# Mutating a helical minibinder against a Rhizobium DUF982 protein

The target is a DUF982 domain-containing protein from an unclassified Rhizobium, possibly just one domain of it.

Target sequence: MINWSNSVEIVFNPAREIRVISNLHDAAQCLLHRWPSKTGKAYSKARTACLNALEGHIPAYYAREAFIAAATEANILRSA

Starting 86-residue minibinder: MIELVKRKLRAYKEALRRARSGDRNLESLKALVEKLASLIADAQSHARKSPRDRAALNGLTTKAMLLKAAVEDEVAEVEAAERAAQ

The site is helical. Target residues A28, L32, C50, L51 and L54 form a nonpolar patch, bordered by H25, Q29, H33, S44, R47, T48 and E55. The binder meets it mainly with helix 3, plus K13 from helix 1.

Every structure and binding effect here is computed, not measured. Each mutant changes the binder and is compared with the reference, the best design so far.

## 1. L67N and A69L

This mutant ranks worse than the starting design. Binder L67 rests against target L51, which the polar asparagine only grazes, while L69 keeps alanine's contact with target R47. Binder K63 also loses its salt bridge to target E55, and binder L66 slips off target A28 and C50. Weaker nonpolar packing may be the cost.

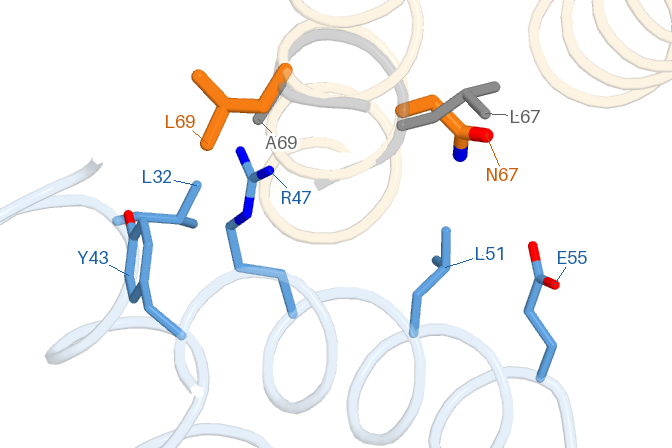
L67N and A69L near target R47 and L51, with old side chains gray, new ones orange and target residues blue. Dashes in these pictures mark polar contacts in a single prediction; only those that persist from model to model count as bonds in the text.

## 2. M65E and A70E

The pair brings a predicted gain and becomes the reference. E65 keeps methionine's contact with target L32 and hydrogen-bonds to target H33. Where A70 only brushed target R47, the longer glutamate reaches target T48 and hydrogen-bonds to it. Both acids plausibly suit this polar border, though their contributions can't be separated.

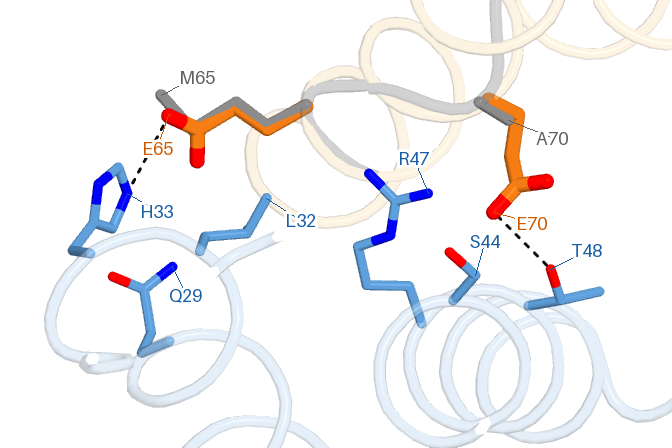
M65E and A70E with target L32, H33, R47 and T48.

## 3. E65I and D73Q

This is a far poorer predicted binder. Isoleucine still touches target L32 but cannot hydrogen-bond to H33. Neutral Q73 replaces the salt bridge to target R47 with hydrogen bonds to R47 and S44, and binder L66 loses target C50. The missing charge at 73 is a plausible cause.

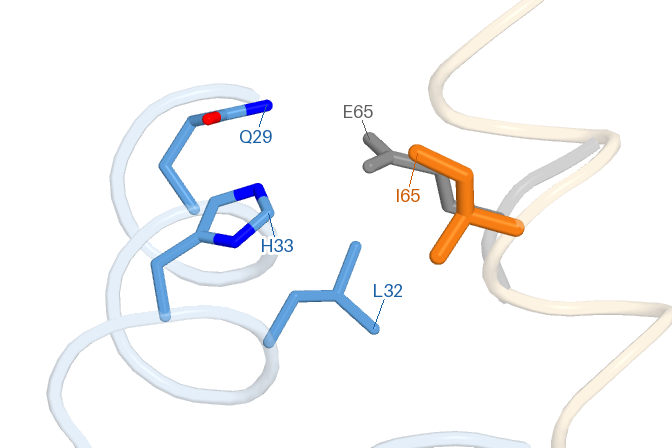
E65I beside target Q29, L32 and H33.

## 4. G59S and E70N

These mutations are expected to reduce affinity. G59 lightly touches target H25, whereas serine finds no lasting partner. N70 hydrogen-bonds to target R47 and T48 but gives up glutamate's charge and its packing against T48. Binder E65 also loses its bond to target H33. Beside an arginine, an amide may be a weaker partner than an acid.

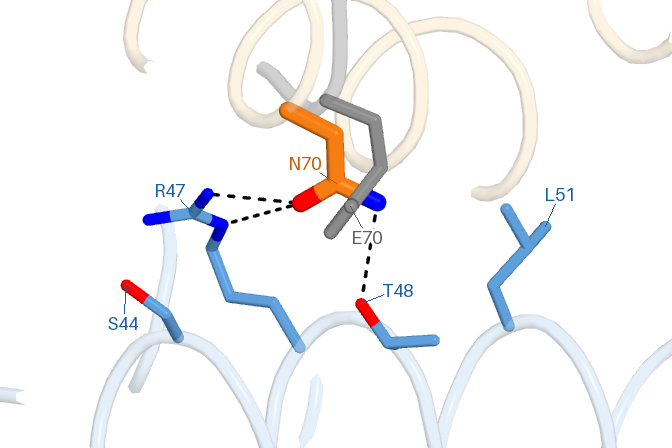
E70N among target S44, R47, T48 and L51.

## 5. Y12F and S38V

The ranking is essentially unchanged, so the reference stays. Neither position, in binder helices 1 and 2, holds a steady target contact before or after. Binder K13 stops packing against target E55, with little apparent consequence.

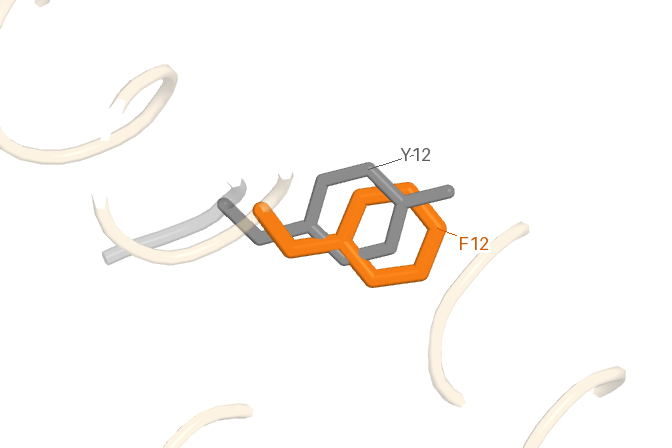
Y12F, with no target residue close enough to draw.

## 6. K13S and T62Y

The mutant comes out far behind in the prediction. Short S13 hardly reaches target E55, lysine's salt-bridge partner. Y62 lies against target H25, A28 and Q29 but loses threonine's hydrogen bonds to H25 and Q29. The ring may crowd the interface, since binder K63 stops packing against target L51 and E55, and binder L66 loses target A28.

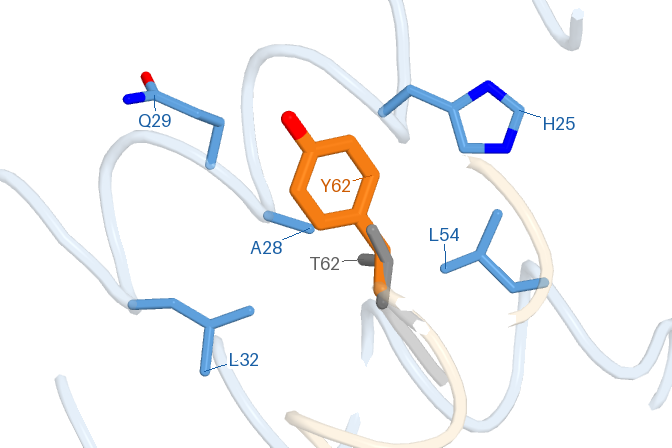
T62Y near target H25, A28 and Q29.

## 7. K13M and A69I

Predicted binding stays about level, and neither mutation is kept. Methionine touches target E55 without lysine's salt bridge, suggesting that this charge pair is dispensable. I69 meets target R47 as alanine does, while binder L66 loses target A28.

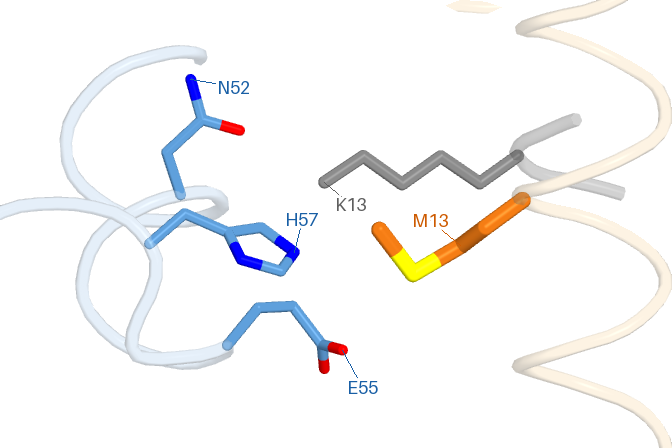
K13M near target N52, E55 and H57.

## 8. K13I and E70D

This mutant ranks better and is the new reference. I13 keeps the contact with target E55, without the salt bridge. D70 retains the hydrogen bond to target T48 and adds a salt bridge to R47, while binder D73 gains a hydrogen bond to target S44. The shorter acid appears to fit this polar cluster well, although I13 may share the credit.

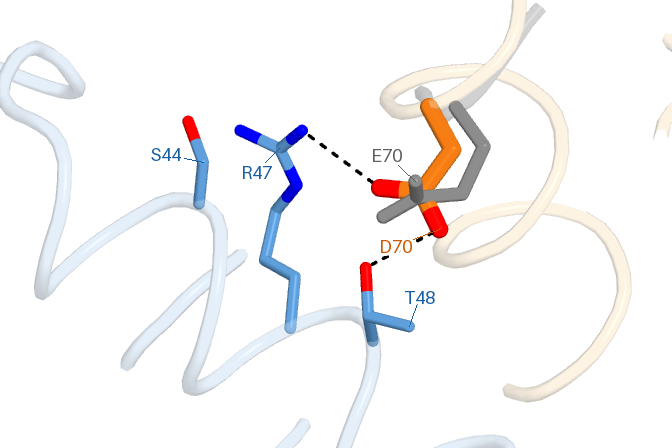
E70D with target S44, R47 and T48.

## 9. K63Q and E65V

The result is a predicted loss. Binder K63 lays its carbon chain along target L51 and L54 and pairs its charge with target E55; glutamine keeps only the leucines. V65 touches target L32, which is also E65's only steady partner in this reference. Binder T62 stops packing against target H25. A new salt bridge from binder R17 to target E55 apparently does not compensate.

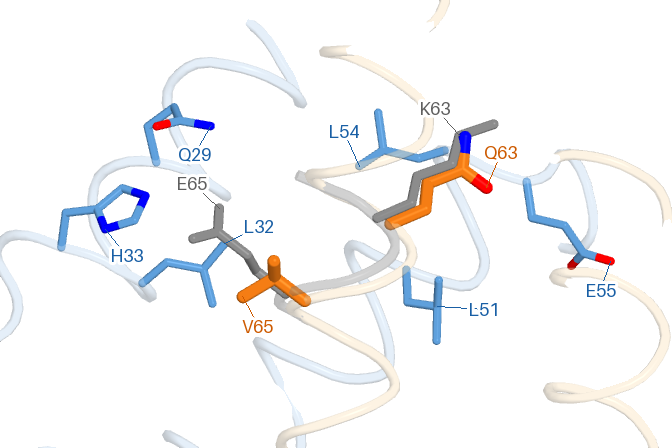
K63Q and E65V with target L32, L51, L54 and E55.

## 10. I13K and D73Y

Here the design ranks far worse. K13 restores the salt bridge to target E55, but Y73 scarcely reaches target S44 and R47, losing aspartate's hydrogen bond and salt bridge. Because earlier references also carry K13, suspicion falls mainly on position 73, in line with mutant 3.

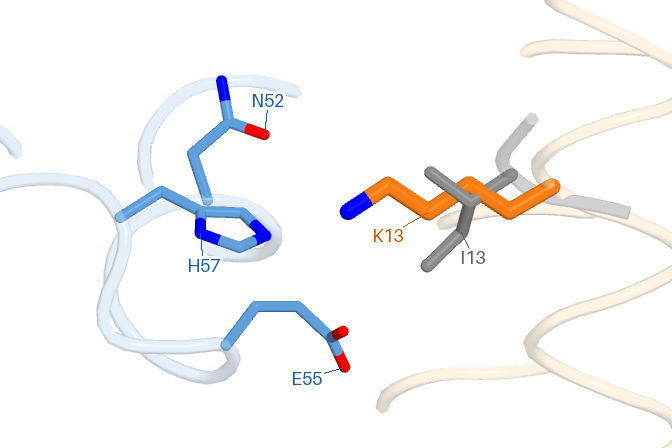
I13K near target N52, E55 and H57.

## 11. L9E and L67Y

A large predicted loss follows. Binder L9 only skims target E55, and glutamate puts a like charge beside it, which is probably repulsive. Y67 keeps leucine's contact with target L51 and adds packing and a hydrogen bond to E55. Binder E65 gains a bond to target Q29, but the binder's I13 and D73 lose target E55 and S44, respectively.

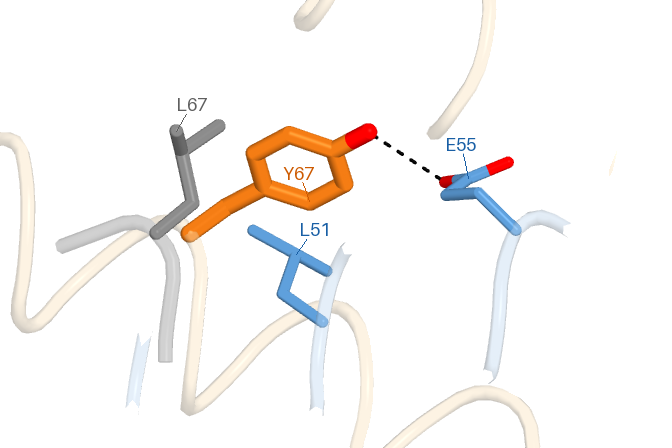
L67Y beside target L51 and E55.

## 12. K63I and L67Q

This pair comes out behind in the prediction. I63 touches target L54 and E55 but loses L51 and the salt bridge. Q67 stays against target L51 and hydrogen-bonds to E55, perhaps a poor substitute for lysine's charge. The contacts of binder E65, I13 and D73 shift as in mutant 11.

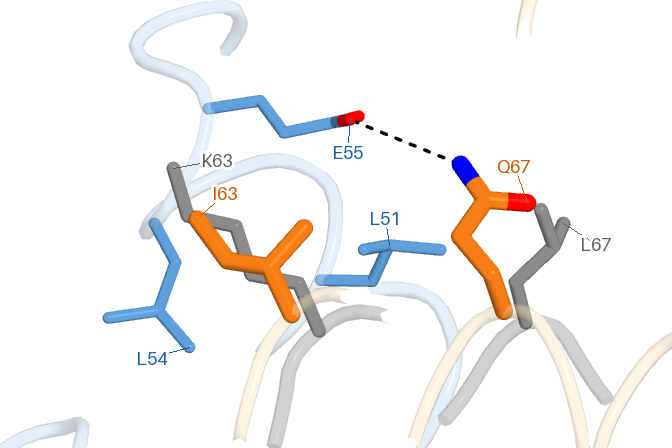
K63I and L67Q with target L51, L54 and E55.

## 13. E65D and A69E

The prediction shows no real change, and the reference stands. D65 keeps the contact with target L32. Binder A69 touches target R47 and hydrogen-bonds to it through the backbone; E69 instead forms salt bridges with target K38 and R47, hydrogen-bonds to Y43 and touches L32. The contacts don't explain why this richer network brings no gain.

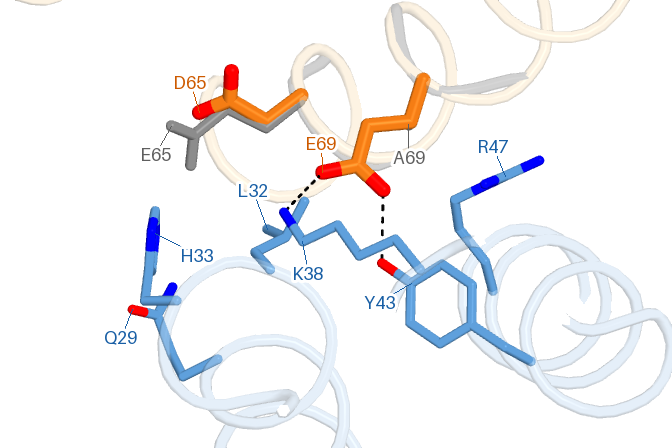
E65D and A69E with target L32, K38, Y43 and R47.

## 14. T62V and K63I

The mutant is a poorer predicted binder. Valine resembles threonine in shape and touches target H25 and Q29, but lacks the hydroxyl that hydrogen-bonds to Q29. I63 retains only target L54, losing L51 and E55. Either change could contribute, though every mutant that replaces K63 falls behind.

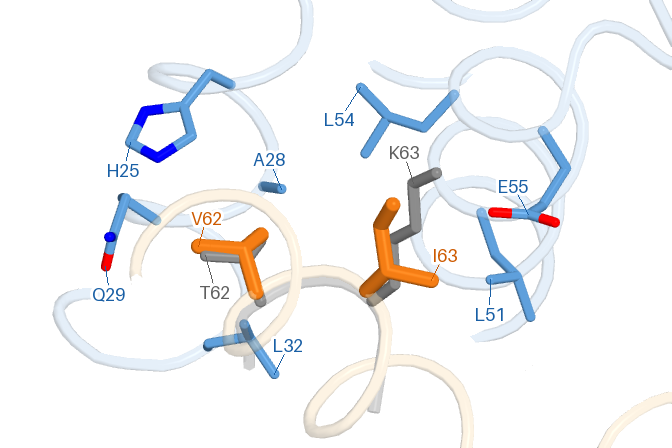
T62V and K63I with target H25, Q29, L54 and E55.

## 15. T62D and L66F

These changes are expected to reduce affinity sharply. D62 keeps threonine's partners, adding a hydrogen bond to target H25 and contact with A28. Binder L66 nestles among target A28, L32, R47, C50 and L51, and phenylalanine also reaches L31 and L54.

Elsewhere, binder R17 pairs with target E55 and binder N58 bonds to target H25. However, binder I13 leaves target E55, binder K63 loses its salt bridge, and binder L67 leaves target L51. The larger ring may be displacing the helix.

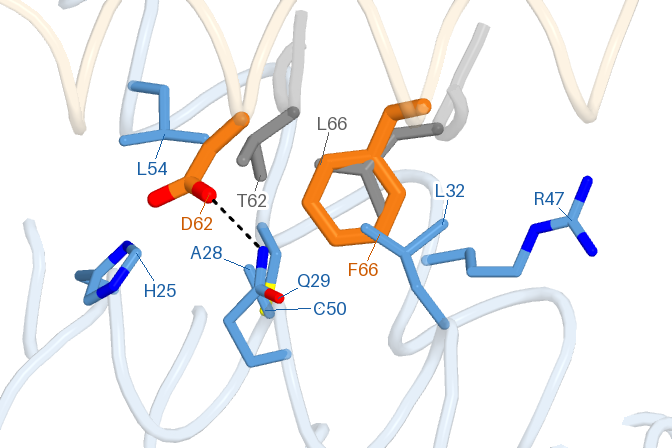
T62D and L66F with target H25, A28, L32, C50 and L54.

## 16. E65M and L66V

This mutant ranks worse. M65 touches target L32 as glutamate does. The shorter V66 keeps target L32, R47 and L51 but no longer reaches A28 or C50, probably leaving the pocket underfilled. Reverting 65 to methionine may also contribute.

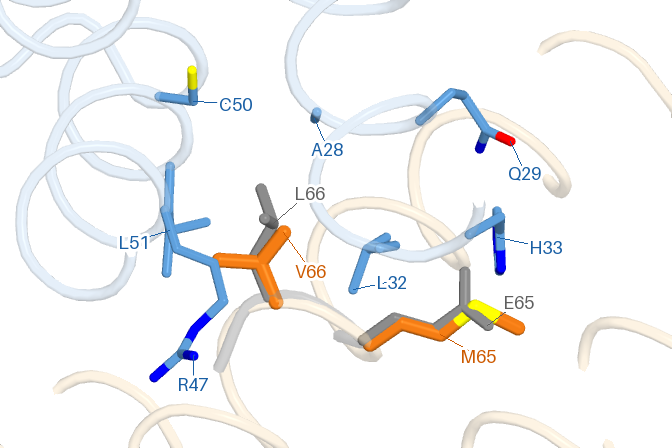
E65M and L66V with target A28, L32, C50 and L51.

## What the target wants

The best design is mutant 8, carrying K13I, M65E and A70D relative to the start. It ranks far better than the starting design, and its interface is predicted with confidence.

Final sequence: MIELVKRKLRAYIEALRRARSGDRNLESLKALVEKLASLIADAQSHARKSPRDRAALNGLTTKAELLKADVEDEVAEVEAAERAAQ

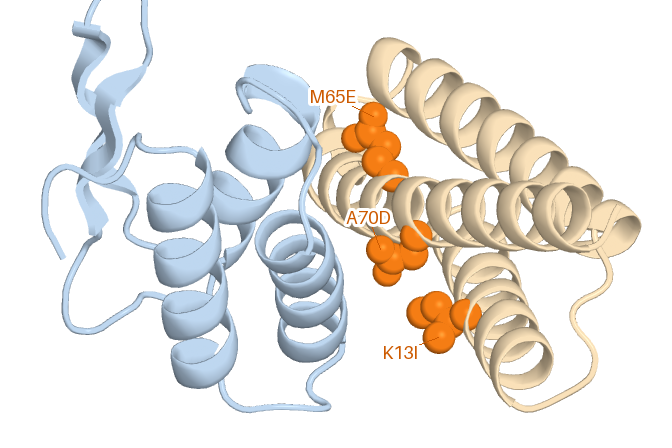
The final complex, with the target pale blue, the binder pale orange and side chains that differ from the start as orange spheres.

Mutations always come in pairs here, so single-position preferences are inferences. The predictions favor a nonpolar center on helix 3, with leucine at 66 filling the pocket around target A28, L32 and C50, and leucine at 67 covering target L51.

Around that center, they favor matched polar partners. The binder's D70 and D73 both pair with target R47 and hydrogen-bond to target T48 and S44, respectively. Binder K63 spans target L51 and L54 to reach E55, and binder T62 offers target Q29 a small hydroxyl-bearing side chain. Binder position 65, beside target L32, does best with an acid. Isoleucine serves at 13 without a salt bridge, and alanine suffices at 69.

The predictions argue against removing the charge at binder positions 63, 70 or 73, placing aromatic rings at 62, 66, 67 or 73, shrinking 66, or putting an acid at 9 beside target E55. Extra contacts alone do not ensure a predicted gain, especially when existing ones are lost.